Designing a minibinder against a DUF3848 domain-containing protein

The target is a DUF3848 domain-containing protein from Eubacteriales.

Target sequence: MKKKSIGTENSAGMEKEDTMPVFFMEESIMLEAEYEKAREEIGWKGNSVLEEERIQTLQLIFQRAWRYQERGMLDEIILGFVRKKTGMIQKAKTKGELQEISKPPRPVYNGNGFTPGKYDTEEEELLVWSLTCLKAPLNNQAYERYKELFCRLLPEKAKILFPEMNENNQAKVA

Starting binder sequence: MTKLERYFIEFNRAKKDFFDAIKFSRKVVAEGGSDDQKEIASTRIEITYNDAMHFLNLMKEEAS

In silico complex, binder last:
């Protein structure tokens, strides 16, 4: 056997011990093989400056998603962030558009707290507010915006993670 | 719904998008597509492949 033989150690059919690692390995191998085959079939040899920027922008977005996950940010928001950002990257027609998509928005300090910057998507805004809370409390305006975003984007998770938010405005908090 | 279940759903969606991108690429090749069409096809493959690998890695981290 060229690789680890899962059947040897897990012949009893215990799926907990071997189904997940085998699944990840098999899917990764399949995806990589299909990717390489597709690239060869298209025969695209040149990378325009725009294409290289598009690929690097995608990688930056995935790196930010990994960092959000490491910091315990809400998974549904991270998934929405990735999905919307990759869609924007796919549609971008200029290097400048790609640079704006990859640019992390920074909250602005106004002397009495951080306020939001400009955001491409509500998911990104919510992630930035979530990170800002790790550094310093949000002011009242930012906190109201944070709650509005959370309830709109993640109504079911809001019920689980912020049960106190359900008490007065269930539909609006959602 | 658990994190792992949510990631699995997104992985399957991303995998479908990846195979759709491959199908589009094959159409471009079969029709003798322009350089612009080839760039679009190549970009879709790159984006959707990385999207699928991203969610696969998220599942891997969550399961470990």
């Amino acid at each position: 056997m060229k690789k680890k033989s899962i059947g040897t150690e897990n012949s009893a059919g215990m799926e907990k011990e071997d189904t997940m690692p085998v699944f990840f390995m098999e899917e990764s191998i399949m995806l990589e093989a299909e990717y390489e085959k597709a690239r060869e079939e298209i025969g695209w040899k040149g990378n325009s400056v725009l294409e290289e920027e598009r690929i690097q922008t995608l990688q930056l977005i995935f790196q930010r998603a990994w960092r959000y996950q490491e910091r315990g940010m809400l998974d549904e928001i991270i998934l929405g962030f990735v999905r919307k950002k990759t869609g924007m990257i796919q549609k971008a027609k200029t290097k400048g558009e790609l640079q704006e998509i990859s640019k992390p928005p920074r909250p602005v300090y106004n002397g009495n707290g951080f306020t939001p910057g400009k955001y491409d998507t509500e998911e990104e805004e919510l992630l930035v507010w979530s990170l800002t809370c790790l550094k310093a409390p949000l002011n009242n305006q930012a906190y109201e915006r944070y709650k509005e975003l959370f309830c709109r984007l993640l109504p079911e998770k809001a019920k689980i993670l912020f049960p106190e938010m359900n008490e007065n405005n269930q539909a609006k908090v959602a | 719904m658990t994190k792992l279940e949510r990631y699995f759903i997104e992985f399957n969606r991303a995998k479908k998008d990846f195979f759709d991108a491959i199908k589009f690429s094959r159409k471009v090749v079969a029709e003798g597509g322009s350089d612009d069409q080839k760039e679009i096809a190549s970009t879709r493959i790159e984006i959707t492949y990385n999207d699928a690998m991203h969610f696969l890695n998220l599942m891997k981290e969550e399961a470990s």

All structures and binding effects described here are predicted by computation, not measured in a laboratory.

What happens when K38L and T43S are made in the starting binder's second helix? Predicted affinity stays about the same. Leu38 keeps the lysine's contact with target Ile42 but loses Trp44, while Ser43 hydrogen-bonds to target Arg54 instead of Glu51. Trading one polar partner for another may cost little. The starting design remains the baseline, against which variants are compared until one improves on it.

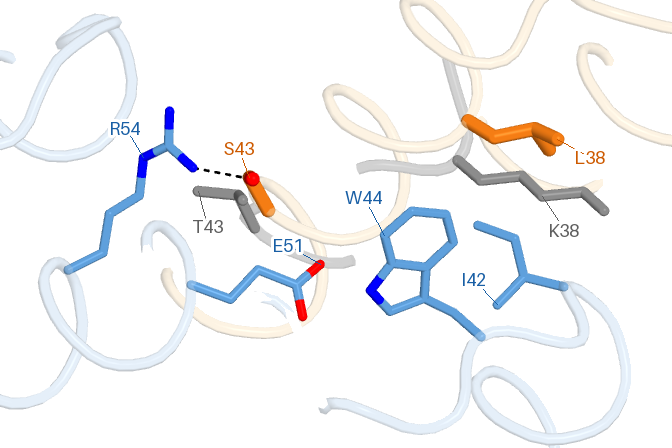
T43S and K38L beside target Ile42, Trp44, Glu51 and Arg54, with old side chains gray, new ones orange and target residues blue. Each close-up shows one of several predicted models, with close polar atoms joined by dashes; only those that persist from model to model count as bonds in the text.

What does F8M do in the first helix? It leaves predicted affinity essentially unchanged. Methionine rests against target Phe23 just as phenylalanine does, suggesting that a flexible nonpolar chain can stand in for the ring. The baseline stays.

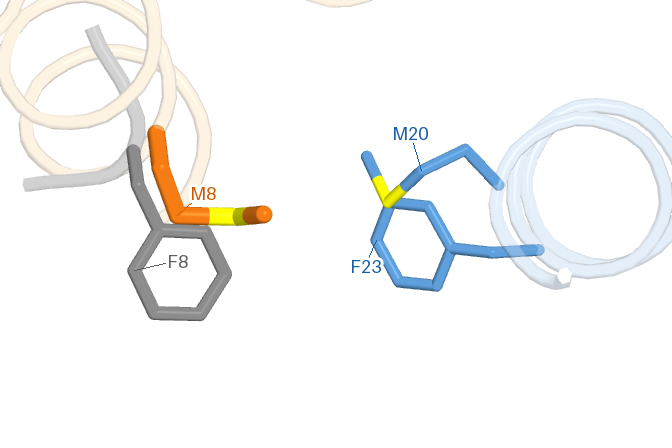
F8M with target Met20 and Phe23.

How do E39N and M53K fare together in the second helix? Predicted affinity holds steady, and neither is kept. Binder Glu39 lies against target Trp44 and hydrogen-bonds to Ser48, but also sits near the like-charged Glu51. Asn39 gives up those contacts and only grazes Glu51, so relief from repulsion may offset the loss. Lys53 retains little of the methionine's contact with target Leu31.

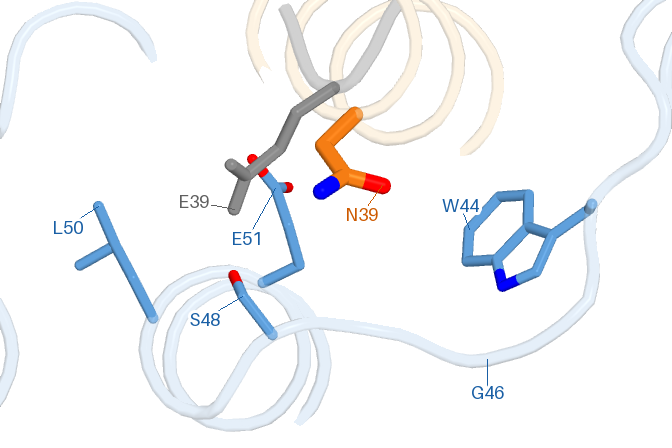
E39N with target Trp44, Ser48 and Glu51.

What about R13K in the first helix with E61I in the second? There is no real change in predicted affinity. Binder Arg13 sits near target Arg83, another positive charge, whereas Lys13 has no lasting target contact. Ile61 leans on target Trp66 as the glutamate does. Removing an apparent repulsion and adding a nonpolar side chain bring no net benefit, so the baseline stands.

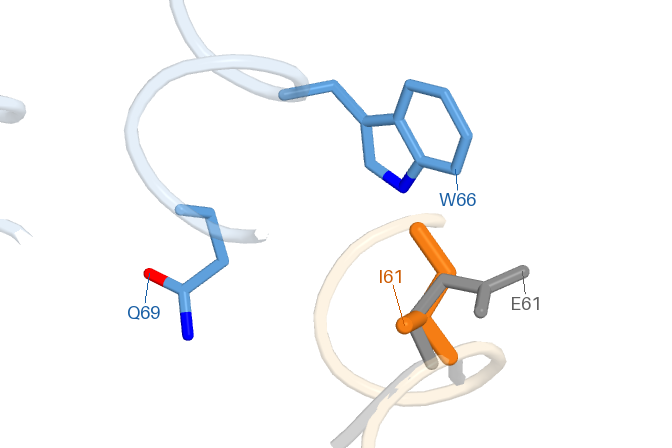
E61I with target Trp66 and Gln69.

Where do K38E and I47E, both in the second helix, take the design? Predicted affinity decreases sharply, and the variant is discarded. No reliable binding pose emerges. In the baseline, Lys38 lies against target Ile42 and Trp44, and Ile47 against target Arg54, Leu58, Ile89 and Gln90. Placing carboxylates against these partly nonpolar surfaces could be costly, although the effects of the two edits cannot be separated.

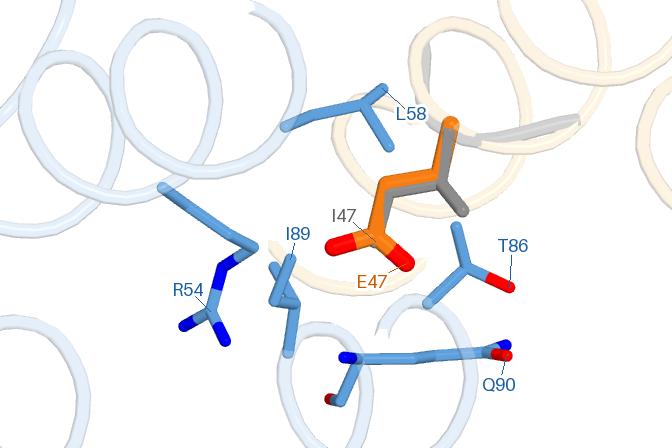
I47E laid onto the baseline's pose, with target Arg54, Leu58, Ile89 and Gln90.

What follows from E46Y and K60R in the same helix? Predicted affinity is about level with the baseline, which stays. Binder Glu46 hydrogen-bonds to target Tyr35 and forms a salt bridge with Arg39. Tyr46 loses both bonds but still touches Tyr35 and Ile55 and reaches Leu58, so extra packing may compensate. Arg60 preserves the lysine's contact with target Phe24.

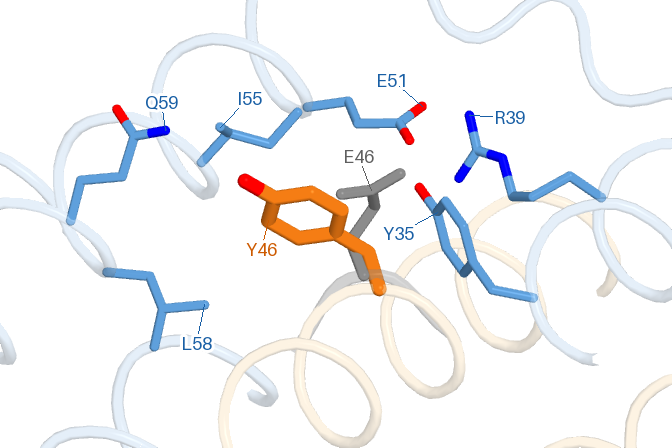
E46Y with target Tyr35, Arg39, Ile55 and Leu58.

How does the second helix respond to Y49M? Predicted affinity shows no clear change. Methionine covers the same target residues as tyrosine, Leu31, Glu32 and Tyr35, so an aromatic ring seems unnecessary here. The edit is not carried forward.

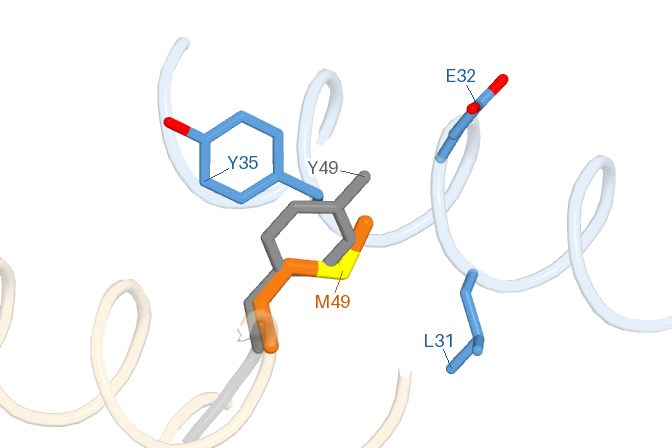
Y49M with target Leu31, Glu32 and Tyr35.

What comes of pairing I47L with E61K in that helix? Predicted affinity increases, and this variant becomes the baseline. Leu47 keeps target Arg54 and Leu58 as neighbors but exchanges Ile89 and Gln90 for Ile55. Lys61 still lies on target Trp66, now with the opposite charge. Leucine's different branching may fit better, or lysine may suit a surface near target Glu70; this pair alone cannot tell us which.

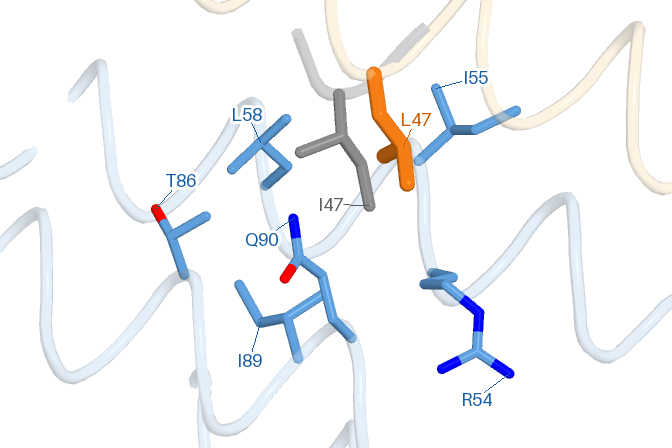
I47L with target Arg54, Ile55, Leu58, Ile89 and Gln90.

What does Y49H do to this new baseline? Predicted affinity is much the same. Histidine keeps the tyrosine's contacts with target Leu31 and Tyr35 and hydrogen-bonds to Glu32. The bond may only make up for a smaller, more polar ring, and Tyr49 stays.

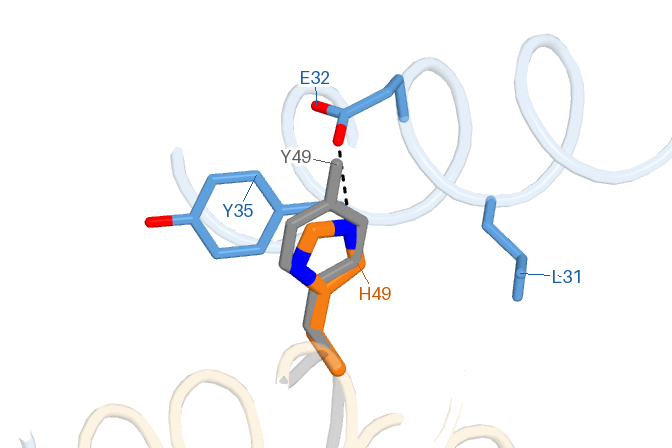
Y49H with target Leu31, Glu32 and Tyr35.

And F55V, further along the second helix? This edit decreases predicted affinity and is dropped. Binder Phe55 reaches target Leu79, whereas the shorter valine makes no consistent target contact. The site probably needs a nonpolar side chain long enough to span the gap.

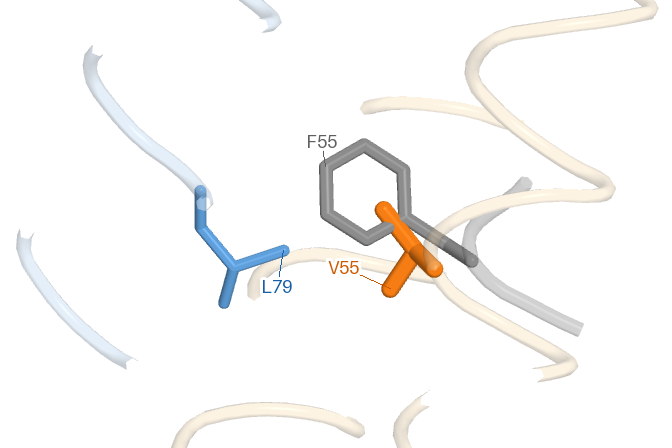
F55V with target Leu79.

How do L4F in the first helix and K61D in the second work out? Predicted affinity decreases, so both are set aside. Binder residue 4 moves from target Met14 to Phe24 when it becomes phenylalanine. Asp61 still touches target Trp66 but returns a negative charge to this position. Either the bulkier ring or the charge reversal could be responsible.

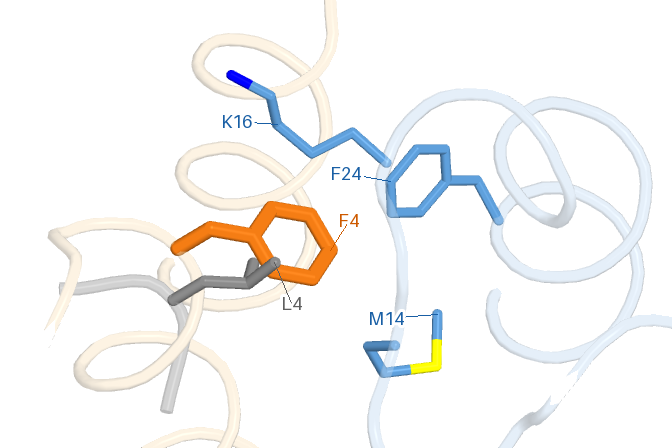
L4F with target Met14, Lys16 and Phe24.

What if R13K is combined with S42G in the second helix? The result is a decrease in predicted affinity, and the baseline is retained. Lys13 only brushes target Arg83, and Gly42 loses most of the serine's contact with target Trp44. Glycine also tends to destabilize helices. Since R13K was tolerated in an earlier pair, S42G is the likelier cause, though it is not tested alone.

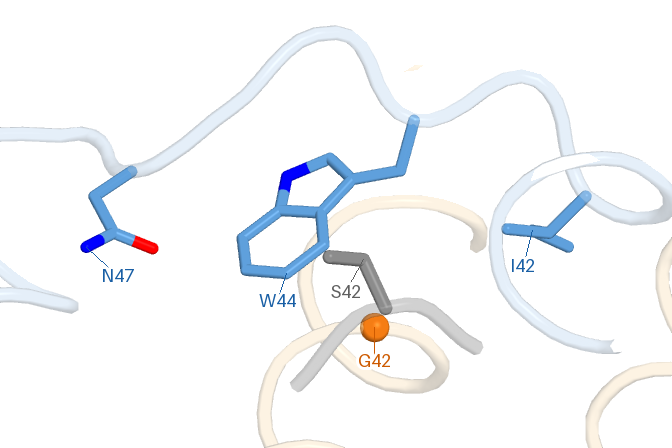
S42G with target Ile42, Trp44 and Asn47.

What does F8M do now that the binder carries Leu47 and Lys61? This time predicted affinity increases, and Met8 joins the baseline. Phe8 lies against target Met14 and Phe23 in this background, while Met8 merely grazes Met20. Elsewhere, binder Asn57 gains contact with target Trp66. These contacts do not readily explain the gain, but the contrast with the earlier F8M variant suggests that an edit's effect depends on the surrounding sequence.

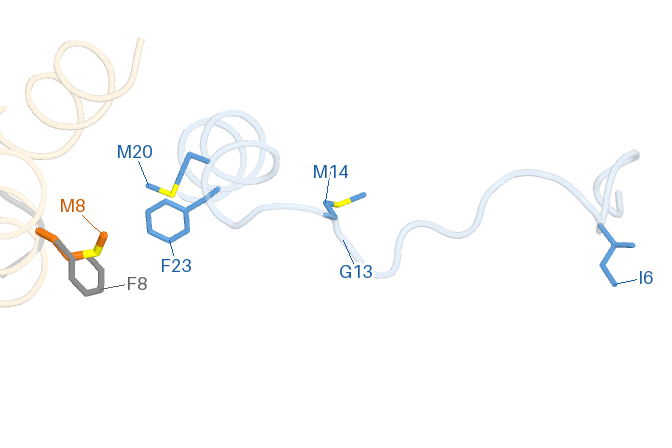
F8M with target Met14, Met20 and Phe23.

What is the effect of K3Y and K60R, near opposite ends of the binder? Predicted affinity decreases steeply, and neither edit is kept. Tyr3 still touches target Asp75 and Arg60 still touches target Phe24, but binder Arg6 loses its salt bridge to Asp75 and its contact with Leu79. Removing a positive charge beside the acidic Asp75 may disturb this patch. K60R was tolerated in an earlier pair, which casts suspicion on K3Y without proving it responsible.

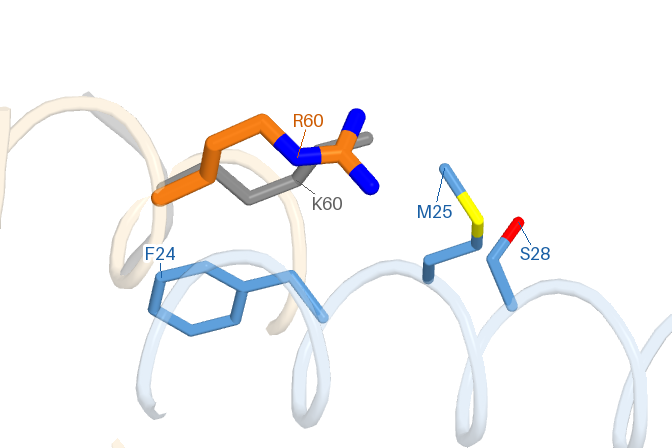
K60R with target Phe24, Met25 and Ser28.

How does the design respond to K15L in the first helix and Y49W in the second? There is a large decrease in predicted affinity, so the baseline stays. Binder Lys15 normally forms a salt bridge with target Glu27 and, like Tyr49, touches Leu31. In the variant the pose shifts: Leu15 has no stable partner, Trp49 just brushes target Leu161, and binder Phe11, Phe18 and Phe19 lose contacts with target Glu27, Leu31 and Met30, respectively. The lost salt bridge, tryptophan's bulk or both may unseat the binder.

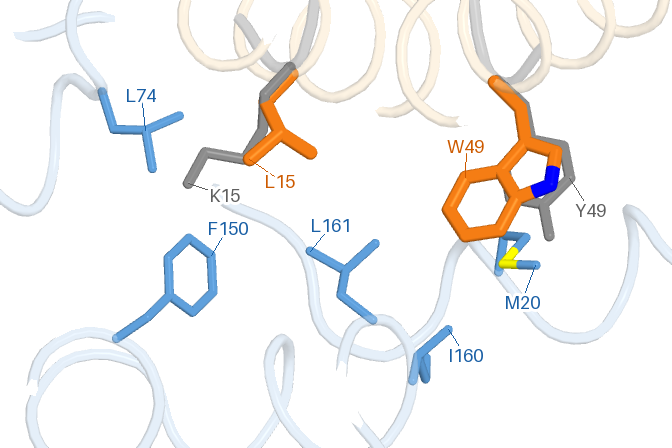
Y49W and K15L, with the baseline binder laid onto the variant's pose, beside target Met20, Leu74, Phe150, Ile160 and Leu161.

What about L47V with K61E in the second helix? Predicted affinity decreases greatly, and the pair is rejected. Val47 keeps target Leu58 and picks up Thr86, but loses the leucine's contacts with Arg54 and Ile55. In the current baseline, Lys61 lies along target Trp66 and Gln69 and forms a salt bridge with Glu70; Glu61 retains only a faint contact with Trp66. Both edits remove interactions, so either could contribute.

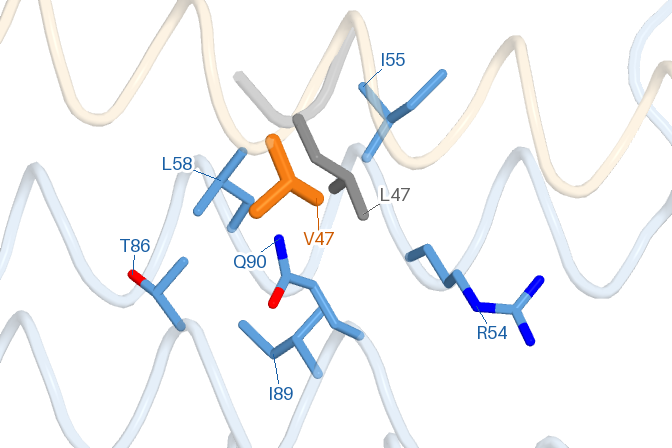
L47V with target Arg54, Ile55, Leu58 and Thr86.

What does K61E do by itself? It too produces a large decrease in predicted affinity, so Lys61 stays. The salt bridge to target Glu70 and the contact with Gln69 disappear, and little contact with Trp66 remains. A carboxylate is presumably repelled where lysine is attracted. This edit is enough to cause a large loss without L47V, and it suggests that lysine contributed to the earlier gain from I47L with E61K.

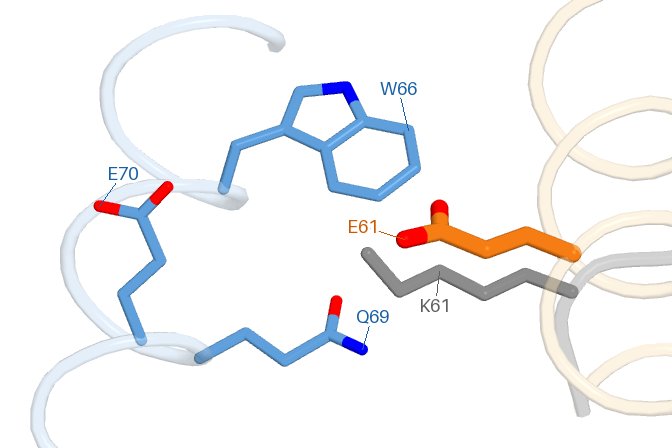
K61E with target Trp66, Gln69 and Glu70.

How does D51I fare in the middle of the second helix? Predicted affinity decreases, and Asp51 is retained. Isoleucine keeps the aspartate's contact with target Phe62 and adds Leu58 and Thr86. However, binder Asn50 loses target Phe62, binder Asn57 loses Trp66, and binder Leu58 loses Gln69. The branched side chain may improve local packing at the expense of how the rest of the helix sits.

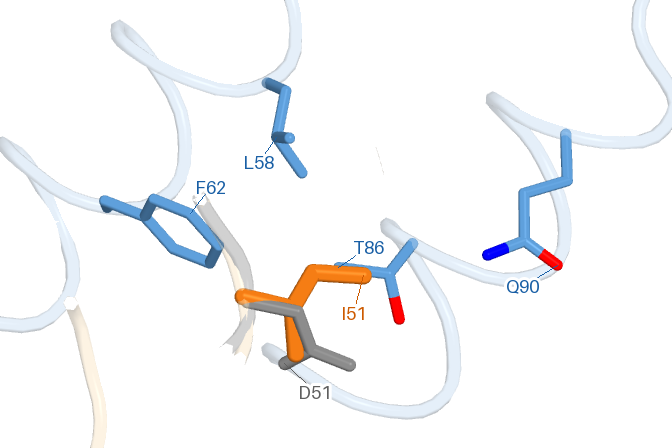
D51I with target Leu58, Phe62, Thr86 and Gln90.

The best design overall carries F8M, I47L and E61K. Its predicted affinity shows a large increase over the starting binder, and its interface is modelled with confidence.

Final binder sequence: MTKLERYMIEFNRAKKDFFDAIKFSRKVVAEGGSDDQKEIASTRIELTYNDAMHFLNLMKKEAS

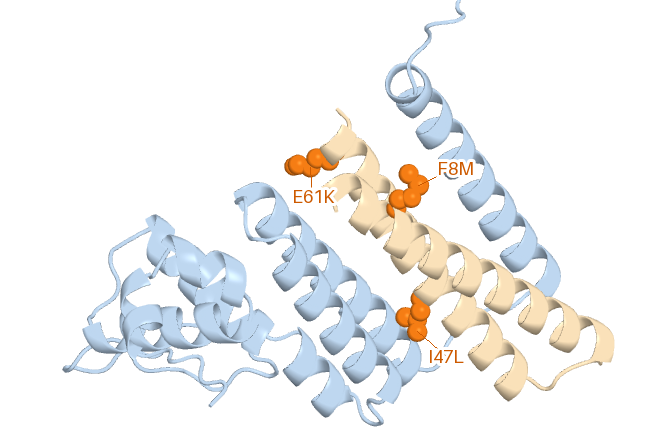
The final complex, with the target pale blue, the binder pale orange and the side chains that differ from the start shown as orange spheres.

What, then, does this target want from a binder? The predictions favor broad nonpolar packing supported by well-placed charges. Binder Phe11, Phe18, Phe19 and Tyr49 cover the target helix around Met30, Leu31 and Tyr35, and binder Leu56 meets target Phe24, although of these binder residues only Tyr49 is varied. Methionine or histidine can replace it. Position 55 appears to need a large nonpolar side chain to reach target Leu79, and leucine at 47 suits target Ile55 and Leu58. Methionine is favored at position 8 once Leu47 and Lys61 are present.

Among the charges, the clearest predicted preference is for lysine at binder position 61, beside target Trp66 and Glu70. Evidence from paired edits also favors keeping Lys15 opposite target Glu27, and Lys3 alongside Arg6 near target Asp75 and Glu76.

The predictions argue against glutamate at binder position 61, valine at 55 and isoleucine at 51. Because they appear only in paired edits, glutamate at 38 or 47, glycine at 42, tryptophan at 49 and aspartate at 61 are less certain liabilities. An added contact is favored only if the rest of the modelled interface does not pay for it.